# Nanobody replacements against an Smr domain-containing protein

The target, an Smr domain-containing protein: MAPPEQPSYEIDLHGMTGDQAVRETHQRLLQIRAGRMSCKVRIITGRGGHTHDGVSVLGPAVESWLQTEGRRVASVSDVQWARDHGSLLVQITIREEAD

The starting nanobody, numbered sequentially along the chain: QVQLQESGGGLVQAGGSLRLSCAASGSSSPIFEMGWYRQAPGKEREFVAAIDLIGNPKYADSVKGRFTISRDNAKNTVYLQMNSLKPEDTAVYYCAVRLQPRGSEPYWGQGTQVTVSS

Co-folded model of the target and the binder:
């Protein structure tokens, strides 16, 4: 078995509201896209350590944004939950421009 | 070819502060990671701090809480604010940049001397 590809960046959203988490994700992914290099990003949402019933609400909000606006504005090409459901694994794919 | 220009070193009393700067030129794209290493006489070069393109810092344990790294992406410049300096911080400080997350060797600056007197 090949080892899993390590992410180039991590974005830690622990403790944020869903709205804060989406804004942070948006800002950070635009910064990453400006680097113009395809890469993998790990977005740490937490498995519900800050919710009453152990269910994190920011994860679904961030995933929804990634699958919609993230694909449109940040070159997101793939979004997968990590096996432990504590983070999202996001692929940014940059198409190389010819001069 | 990436070129690095360091500044801000000097002589300071223990407990004092210095701010190092390193400006990178010659890169057509944003730099993945910028940082600082240091080397004291007779010792191996050691990691001090680094910061990636989105602002995530990393610090050696020996400097956590005293040093703060930051970067200005528009200027391709990294800064190291060094507070509460100790004589053991005396070293040549080298700017280091990595252009890519993987397999990249760093580009190195020429170094700037930091001397902390007791």
């Amino acid at each position: 078995m090949a080892p899993p590809e390590q992410p180039s960046y991590e974005i830690d959203l622990h403790g944020m509201t869903g709205d804060q988490a989406v804004r942070e994700t948006h800002q950070r992914l635009l910064q990453i896209r400006a680097g113009r290099m395809s890469c993998k990003v790990r977005i740490i949402t937490g498995r519900g350590g800050h919710t009453h019933d152990g269910v994190s609400v920011l994860g679904p909000a961030v995933e929804s944004w990634l699958q919609t606006e993230g694909r449109r504005v940040a070159s997101v090409s793939d979004v997968q939950w990590a096996r432990d459901h504590g983070s999202l694994l996001v692929q940014i794919t940059i198409r190389e421009e010819a001069d | 070819q990436v070129q690095l220009q360091e500044s801000g070193g000097g002589l300071v009393q223990a407990g004092g502060s210095l701010r190092l700067s390193c400006a990178a030129s010659g890169s057509s794209s944003p730099i993945f990671e910028m940082g600082w290493y240091r080397q004291a006489p007779g010792k191996e070069r050691e990691f001090v701090a680094a910061i990636d393109l989105i602002g995530n810092p990393k610090y050696a344990d020996s400097v956590k809480g005293r040093f703060t790294i930051s970067r200005d992406n528009a200027k391709n410049t990294v800064y190291l604010q060094m507070n509460s300096l100790k004589p053991e911080d005396t070293a040549v400080y080298y700017c280091a940049v990595r252009l890519q997350p993987r397999g990249s060797e760093p580009y190195w600056g020429q170094g700037t001397q930091v001397t902390v007197s007791s």

All structures and outcomes here are computational predictions, not experimental measurements.

## Candidate 1: F32Y/I54L/L99H

The nanobody's F32 rested against target S8 and Y9, I54 nestled among target Y9, R28, Q31 and I32, and L99 grazed target M37. With all three replaced, predicted affinity fell sharply. No reliable binding arrangement emerged, leaving the cause unclear, and the starting design remained the current lead.

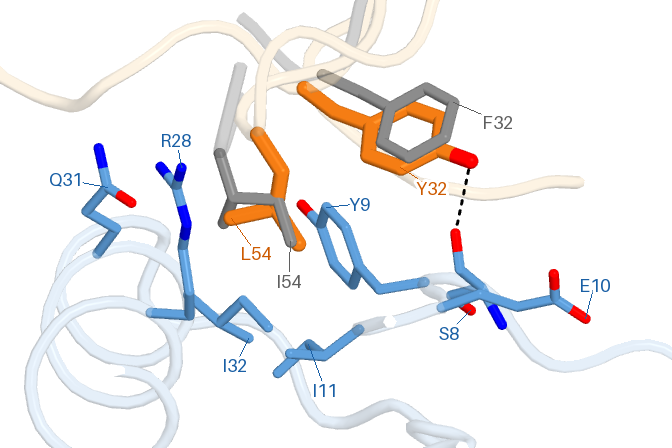
I54L and F32Y near target S8, Y9, R28, Q31 and I32, with old side chains gray, new ones orange and target residues blue. In every panel, a dashed line is a polar contact in that particular model; the discussion ignores those that don't recur across predictions.

## Candidate 2: D52L/N56T

In CDR2, D52 lay against target Y9, and N56 hydrogen-bonded to the backbone of target E10. This candidate scored far below the current lead and could not be placed with confidence. Threonine's shorter reach may not suit that backbone bond.

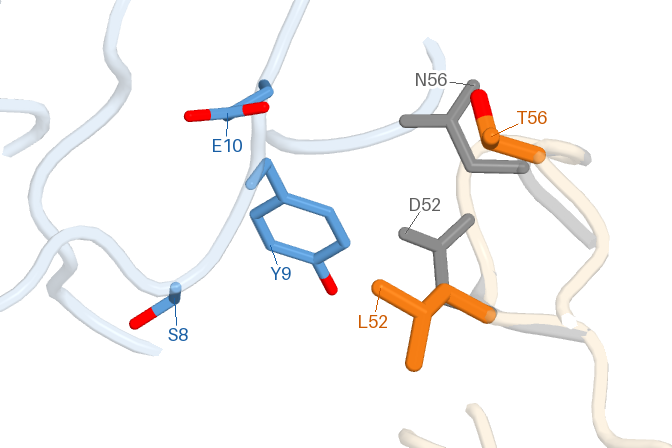
D52L and N56T overlaid on the earlier pose, beside target S8, Y9 and E10.

## Candidate 3: F32M/L53F

Binder residues F32 and L53 both leaned on target Y9. Predicted affinity was much lower after the replacements, with no dependable pose. Removing one ring and adding another may have spoiled the fit around the tyrosine.

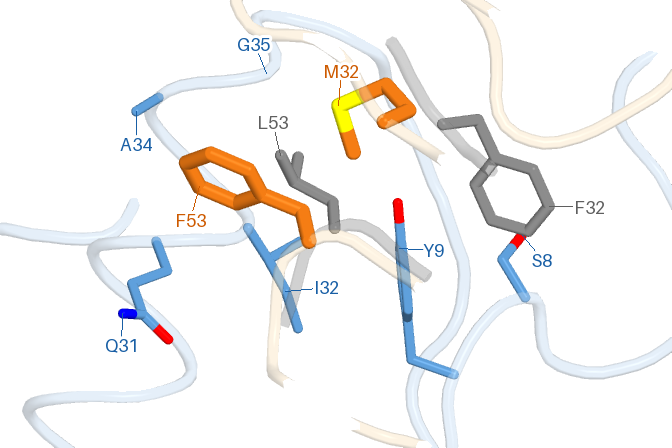
L53F and F32M near target S8, Y9, Q31 and I32.

## Candidate 4: S29F/E33L/E105R

The binder's S29 only brushed target G35, while E33 and E105 had no lasting target contact. Predicted affinity rose, making this the current lead.

The new F29 packed against target R36 and A98, although the binder's P30 lost touch with target G35. A phenyl ring can cover nonpolar surface beyond serine's reach, which plausibly helped. L33 and R105 made no steady contacts, but their share of the gain cannot be separated.

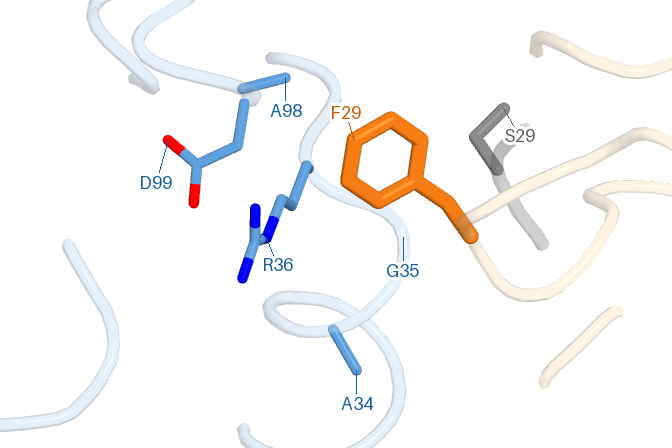
S29F beside target G35, R36 and A98.

## Candidate 5: F29Y/L53T

The binder's F29 now sat against target R36 and A98, with L53 against target Y9. The candidate came out far behind in the prediction, its placement uncertain. Both replacements introduce a hydroxyl, which can be costly to bury without a hydrogen-bond partner.

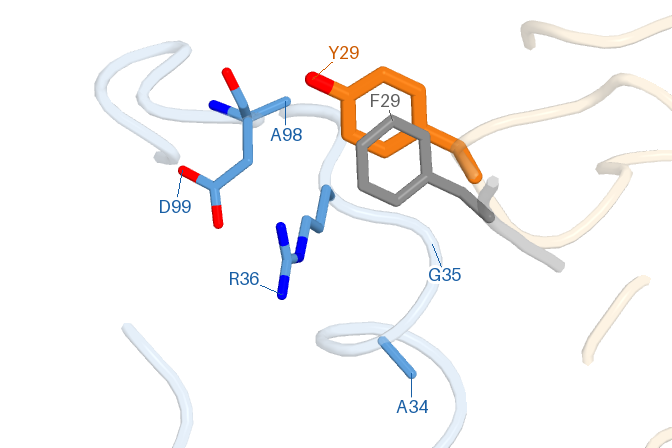
F29Y overlaid on the earlier pose, near target R36 and A98.

## Candidate 6: S28I/Q100H

S28 in CDR1 had no persistent target contact, and Q100 in CDR3 touched target M37. The predicted effect was positive, and both replacements joined the current lead.

H100 kept the M37 contact, while I28 formed no steady one. Elsewhere, the binder's L53 reached target Q31 and its P101 reached target C39. Histidine's flat ring may sit well against methionine, though either replacement could have subtly repositioned the loops.

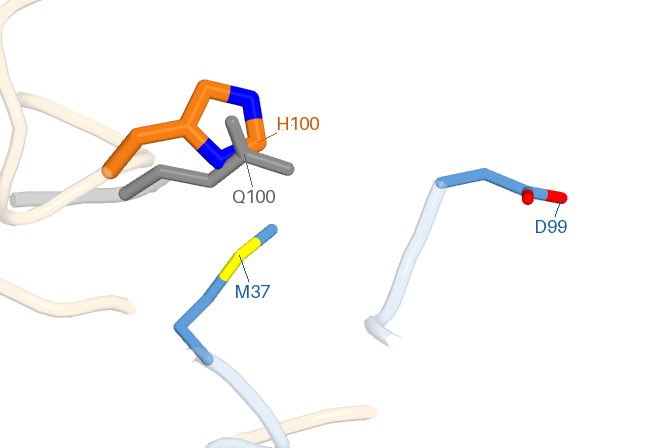
Q100H with target M37 and D99.

## Candidate 7: R102H/P106E

The binder's R102 had begun with a salt bridge to target E5, but in the current lead it merely skimmed target S38. P106 had no regular target contact. This pair scored above the current lead and took its place.

H102 hydrogen-bonded to the backbone of target S38, and the binder's H100 gained contact with target A98. A compact, less flexible side chain may hold that bond more readily than arginine. E106 had no steady contact, though an indirect contribution is possible.

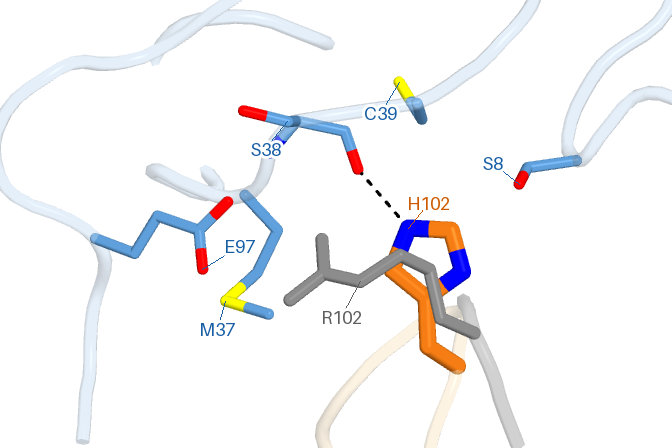
R102H near target M37, S38 and C39.

## Candidate 8: F29M/F32G

Of these two CDR1 rings, F29 covered target R36 and A98, and F32 covered target S8 and Y9. Predicted affinity dropped steeply.

M29 kept only R36, G32 hardly reached Y9, and the nanobody shifted. New contacts appeared, including a backbone hydrogen bond between binder I54 and target R28, but H100 lost target A98 and H102 lost its bond to target S38. The rings probably help seat the whole interface.

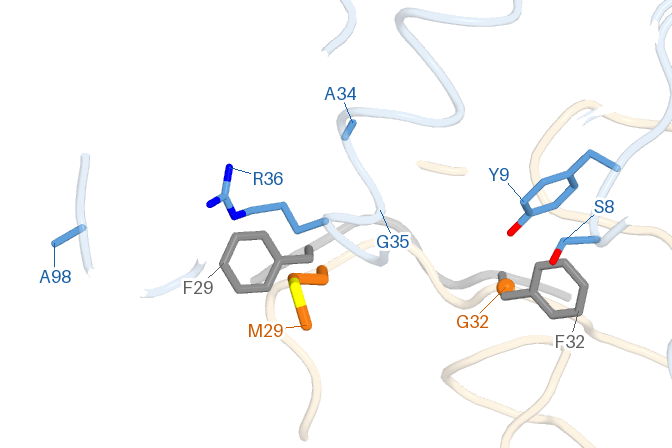
F29M and F32G with target S8, Y9, R36 and A98.

## Candidate 9: N56D/P101D

The binder's N56 bonded to the target's E10 backbone, and P101 fitted against target S8 and M37. The predicted effect was strongly negative, and no convincing complex formed. Aspartate lacks asparagine's side-chain hydrogen-bond donor, and the pair would bring negative charge near both a glutamate and a nonpolar methionine.

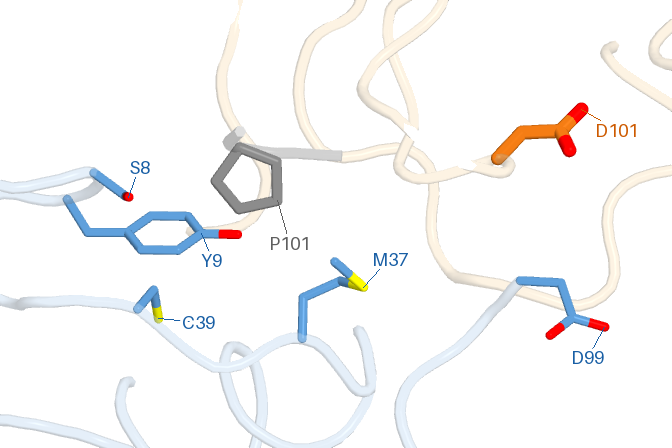
P101D overlaid on the earlier pose, beside target S8 and M37.

## Candidate 10: F29I/L53P

The binder's F29 contacted target R36 and A98, while L53 spanned target Y9 and Q31. Predicted affinity was far lower, and the binding mode was unresolved. Isoleucine lacks the ring's broad face, and proline could distort CDR2.

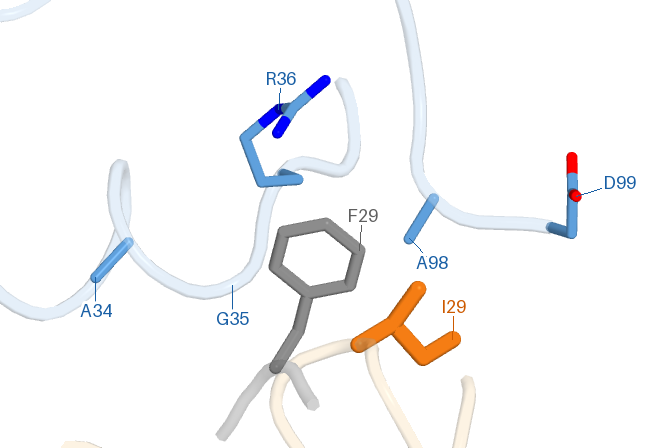
F29I overlaid on the earlier pose, near target R36 and A98.

## Candidate 11: L53F/N56D

Here CDR2 exchanged L53, next to target Y9 and Q31, and N56, the partner of target E10. The result scored well below the current lead, without a trustworthy pose. Crowding or charge repulsion could be responsible, but neither replacement was tested alone.

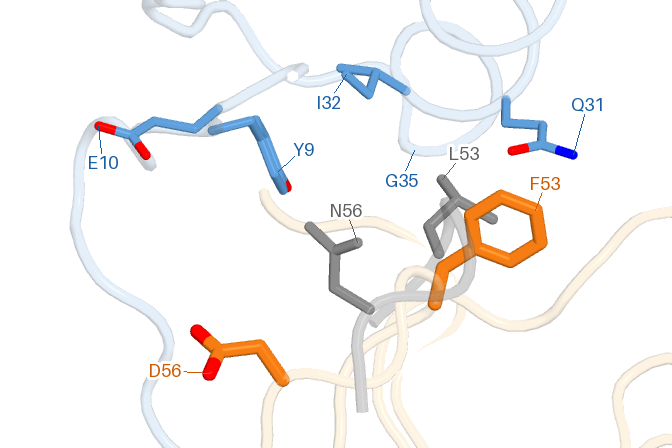
L53F and N56D near target Y9, E10 and Q31.

## Candidate 12: H100Q/H102R

These replacements restored two starting residues. The binder's H100 touched target M37 and A98 and hydrogen-bonded to the backbone of target D99, while H102 bonded to that of target S38. Predicted affinity fell a long way.

Q100 retained only M37, R102 scarcely met S38, and the binder's F29 lost target A98. Since I28 and E106 were still present, this supports the value of the histidines as a pair, probably through their backbone bonds.

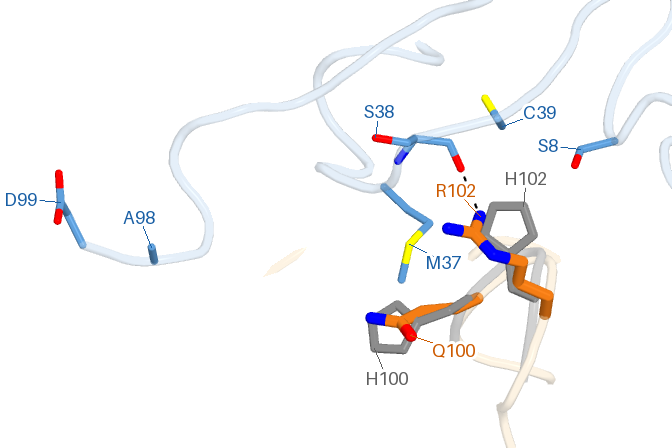
H102R and H100Q with target M37, S38, A98 and D99.

## Candidate 13: H102R/E106Y

The binder's H102 held the target's S38 backbone, whereas E106 had no stable target contact. Even with H100 retained, the candidate came out far behind in the prediction. Its pose was uncertain; losing the S38 bond is a plausible cause, though Y106 may also have mattered.

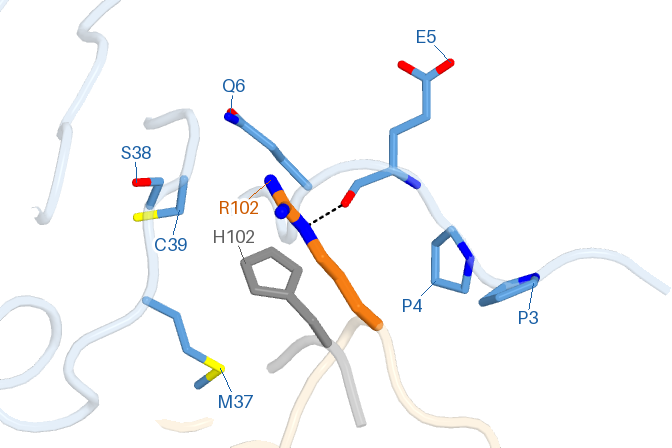
H102R near target E5, Q6 and S38.

## Candidate 14: F29Q/P30I

In CDR1, F29 met target R36 and A98, and P30 met target A34. The predicted effect was large and negative, with no reliable placement. Giving up both an aromatic surface and proline's rigidity may have loosened the loop's fit.

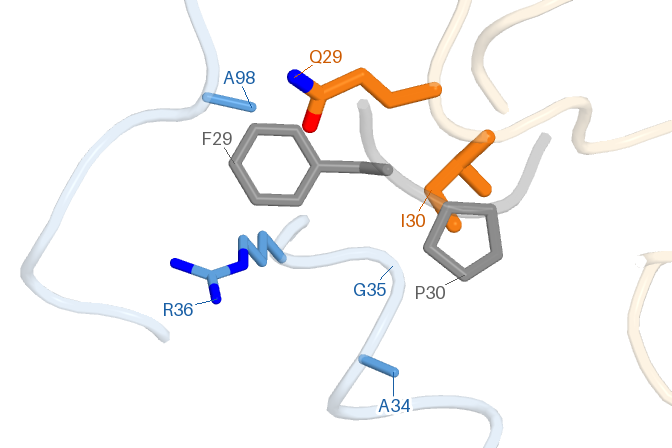
F29Q and P30I beside target A34, R36 and A98.

## Candidate 15: F29E/F32Y/P101H

The binder's F29 lay on target R36 and A98, F32 on target S8 and Y9, and P101 on target S8 and M37. Predicted affinity was much lower.

New hydrogen bonds did form: Y32 to the target's S8 backbone, and H101 to target S8 and the S38 backbone. However, E29 only grazed target G35 and R36, with no salt bridge, while H100 lost target A98 and H102 lost its S38 bond. The added polar contacts apparently could not make up for these losses.

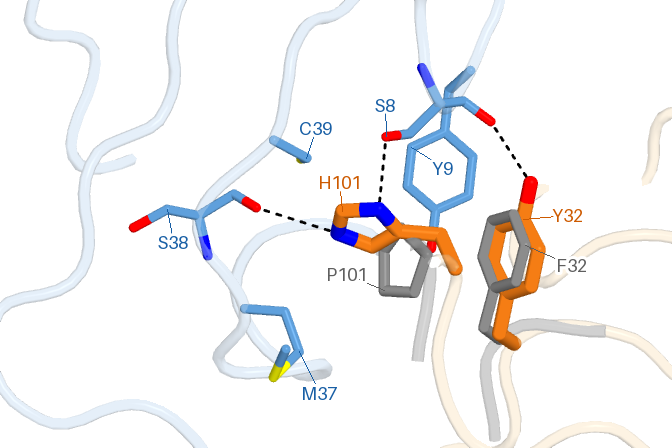
P101H and F32Y with target S8, Y9, S38 and C39.

## Candidate 16: L53V/P101I

The binder's L53 adjoined target Y9 and Q31, and P101 adjoined target S8 and M37. This candidate scored far below the current lead and lacked a credible pose. Both positions stayed nonpolar, suggesting that leucine's reach or proline's backbone constraint matters too.

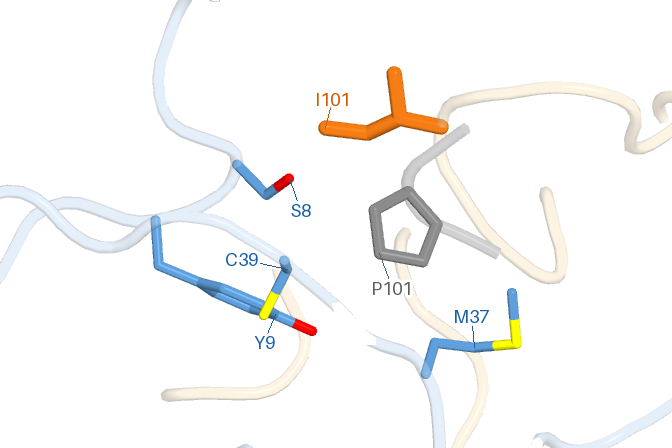
P101I overlaid on the earlier pose, near target S8 and M37.

## Candidate 17: F32Y/L53N/I54L

Binder residues F32, L53 and I54 all contacted target Y9, with the latter two also meeting target Q31. Predicted affinity fell heavily, and the complex was poorly defined. Added polarity and altered branching may have disturbed this nonpolar cluster.

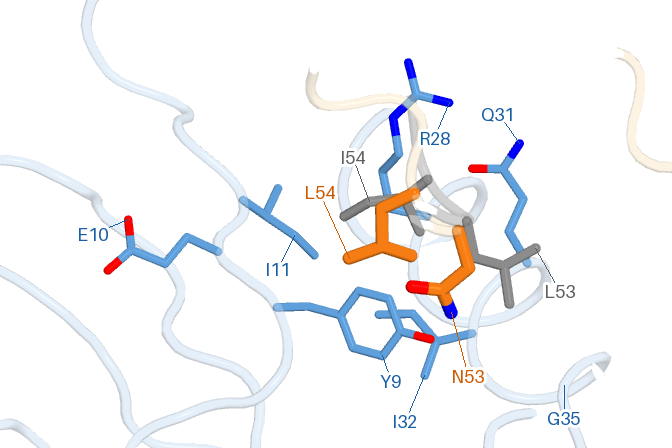
I54L and L53N overlaid on the earlier pose, among target Y9, R28, Q31 and I32.

## What this target wants from a binder

The best design was candidate 7, carrying S28I/S29F/E33L/Q100H/R102H/E105R/P106E. Its predicted affinity was far higher than the starting nanobody's, and its interface was modelled with confidence.

Its sequence: QVQLQESGGGLVQAGGSLRLSCAASGSIFPIFLMGWYRQAPGKEREFVAAIDLIGNPKYADSVKGRFTISRDNAKNTVYLQMNSLKPEDTAVYYCAVRLHPHGSREYWGQGTQVTVSS

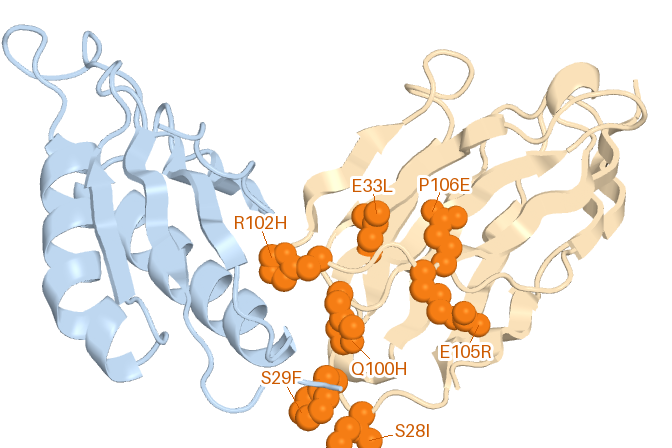
The final complex, with the target pale blue, the binder pale orange and side chains that differ from the start as orange spheres.

The predictions favor close nonpolar packing around target Y9, supplied by the binder's F32, L53 and I54, with D52 alongside. I54 also reaches the target helix at R28, Q31 and I32. Nearby, they favor phenylalanine at binder position 29 against target R36 and A98, and prolines at 30 and 101 against target A34 and S8/M37, respectively.

The favored hydrogen bonds go to the target's backbone through compact polar side chains: N56 to E10, H100 to D99 and H102 to S38. Binder positions 28, 33, 105 and 106 changed without making steady contacts, so their roles remain unknown.

The predictions argue against removing the CDR1 rings or the two prolines, resizing L53, putting aspartate at 56 or returning to arginine at 102. Even conservative replacements such as F32Y and I54L appeared only in candidates that fell far behind. Because replacements always came in groups, these cautions are firmer for the combinations than for any single residue.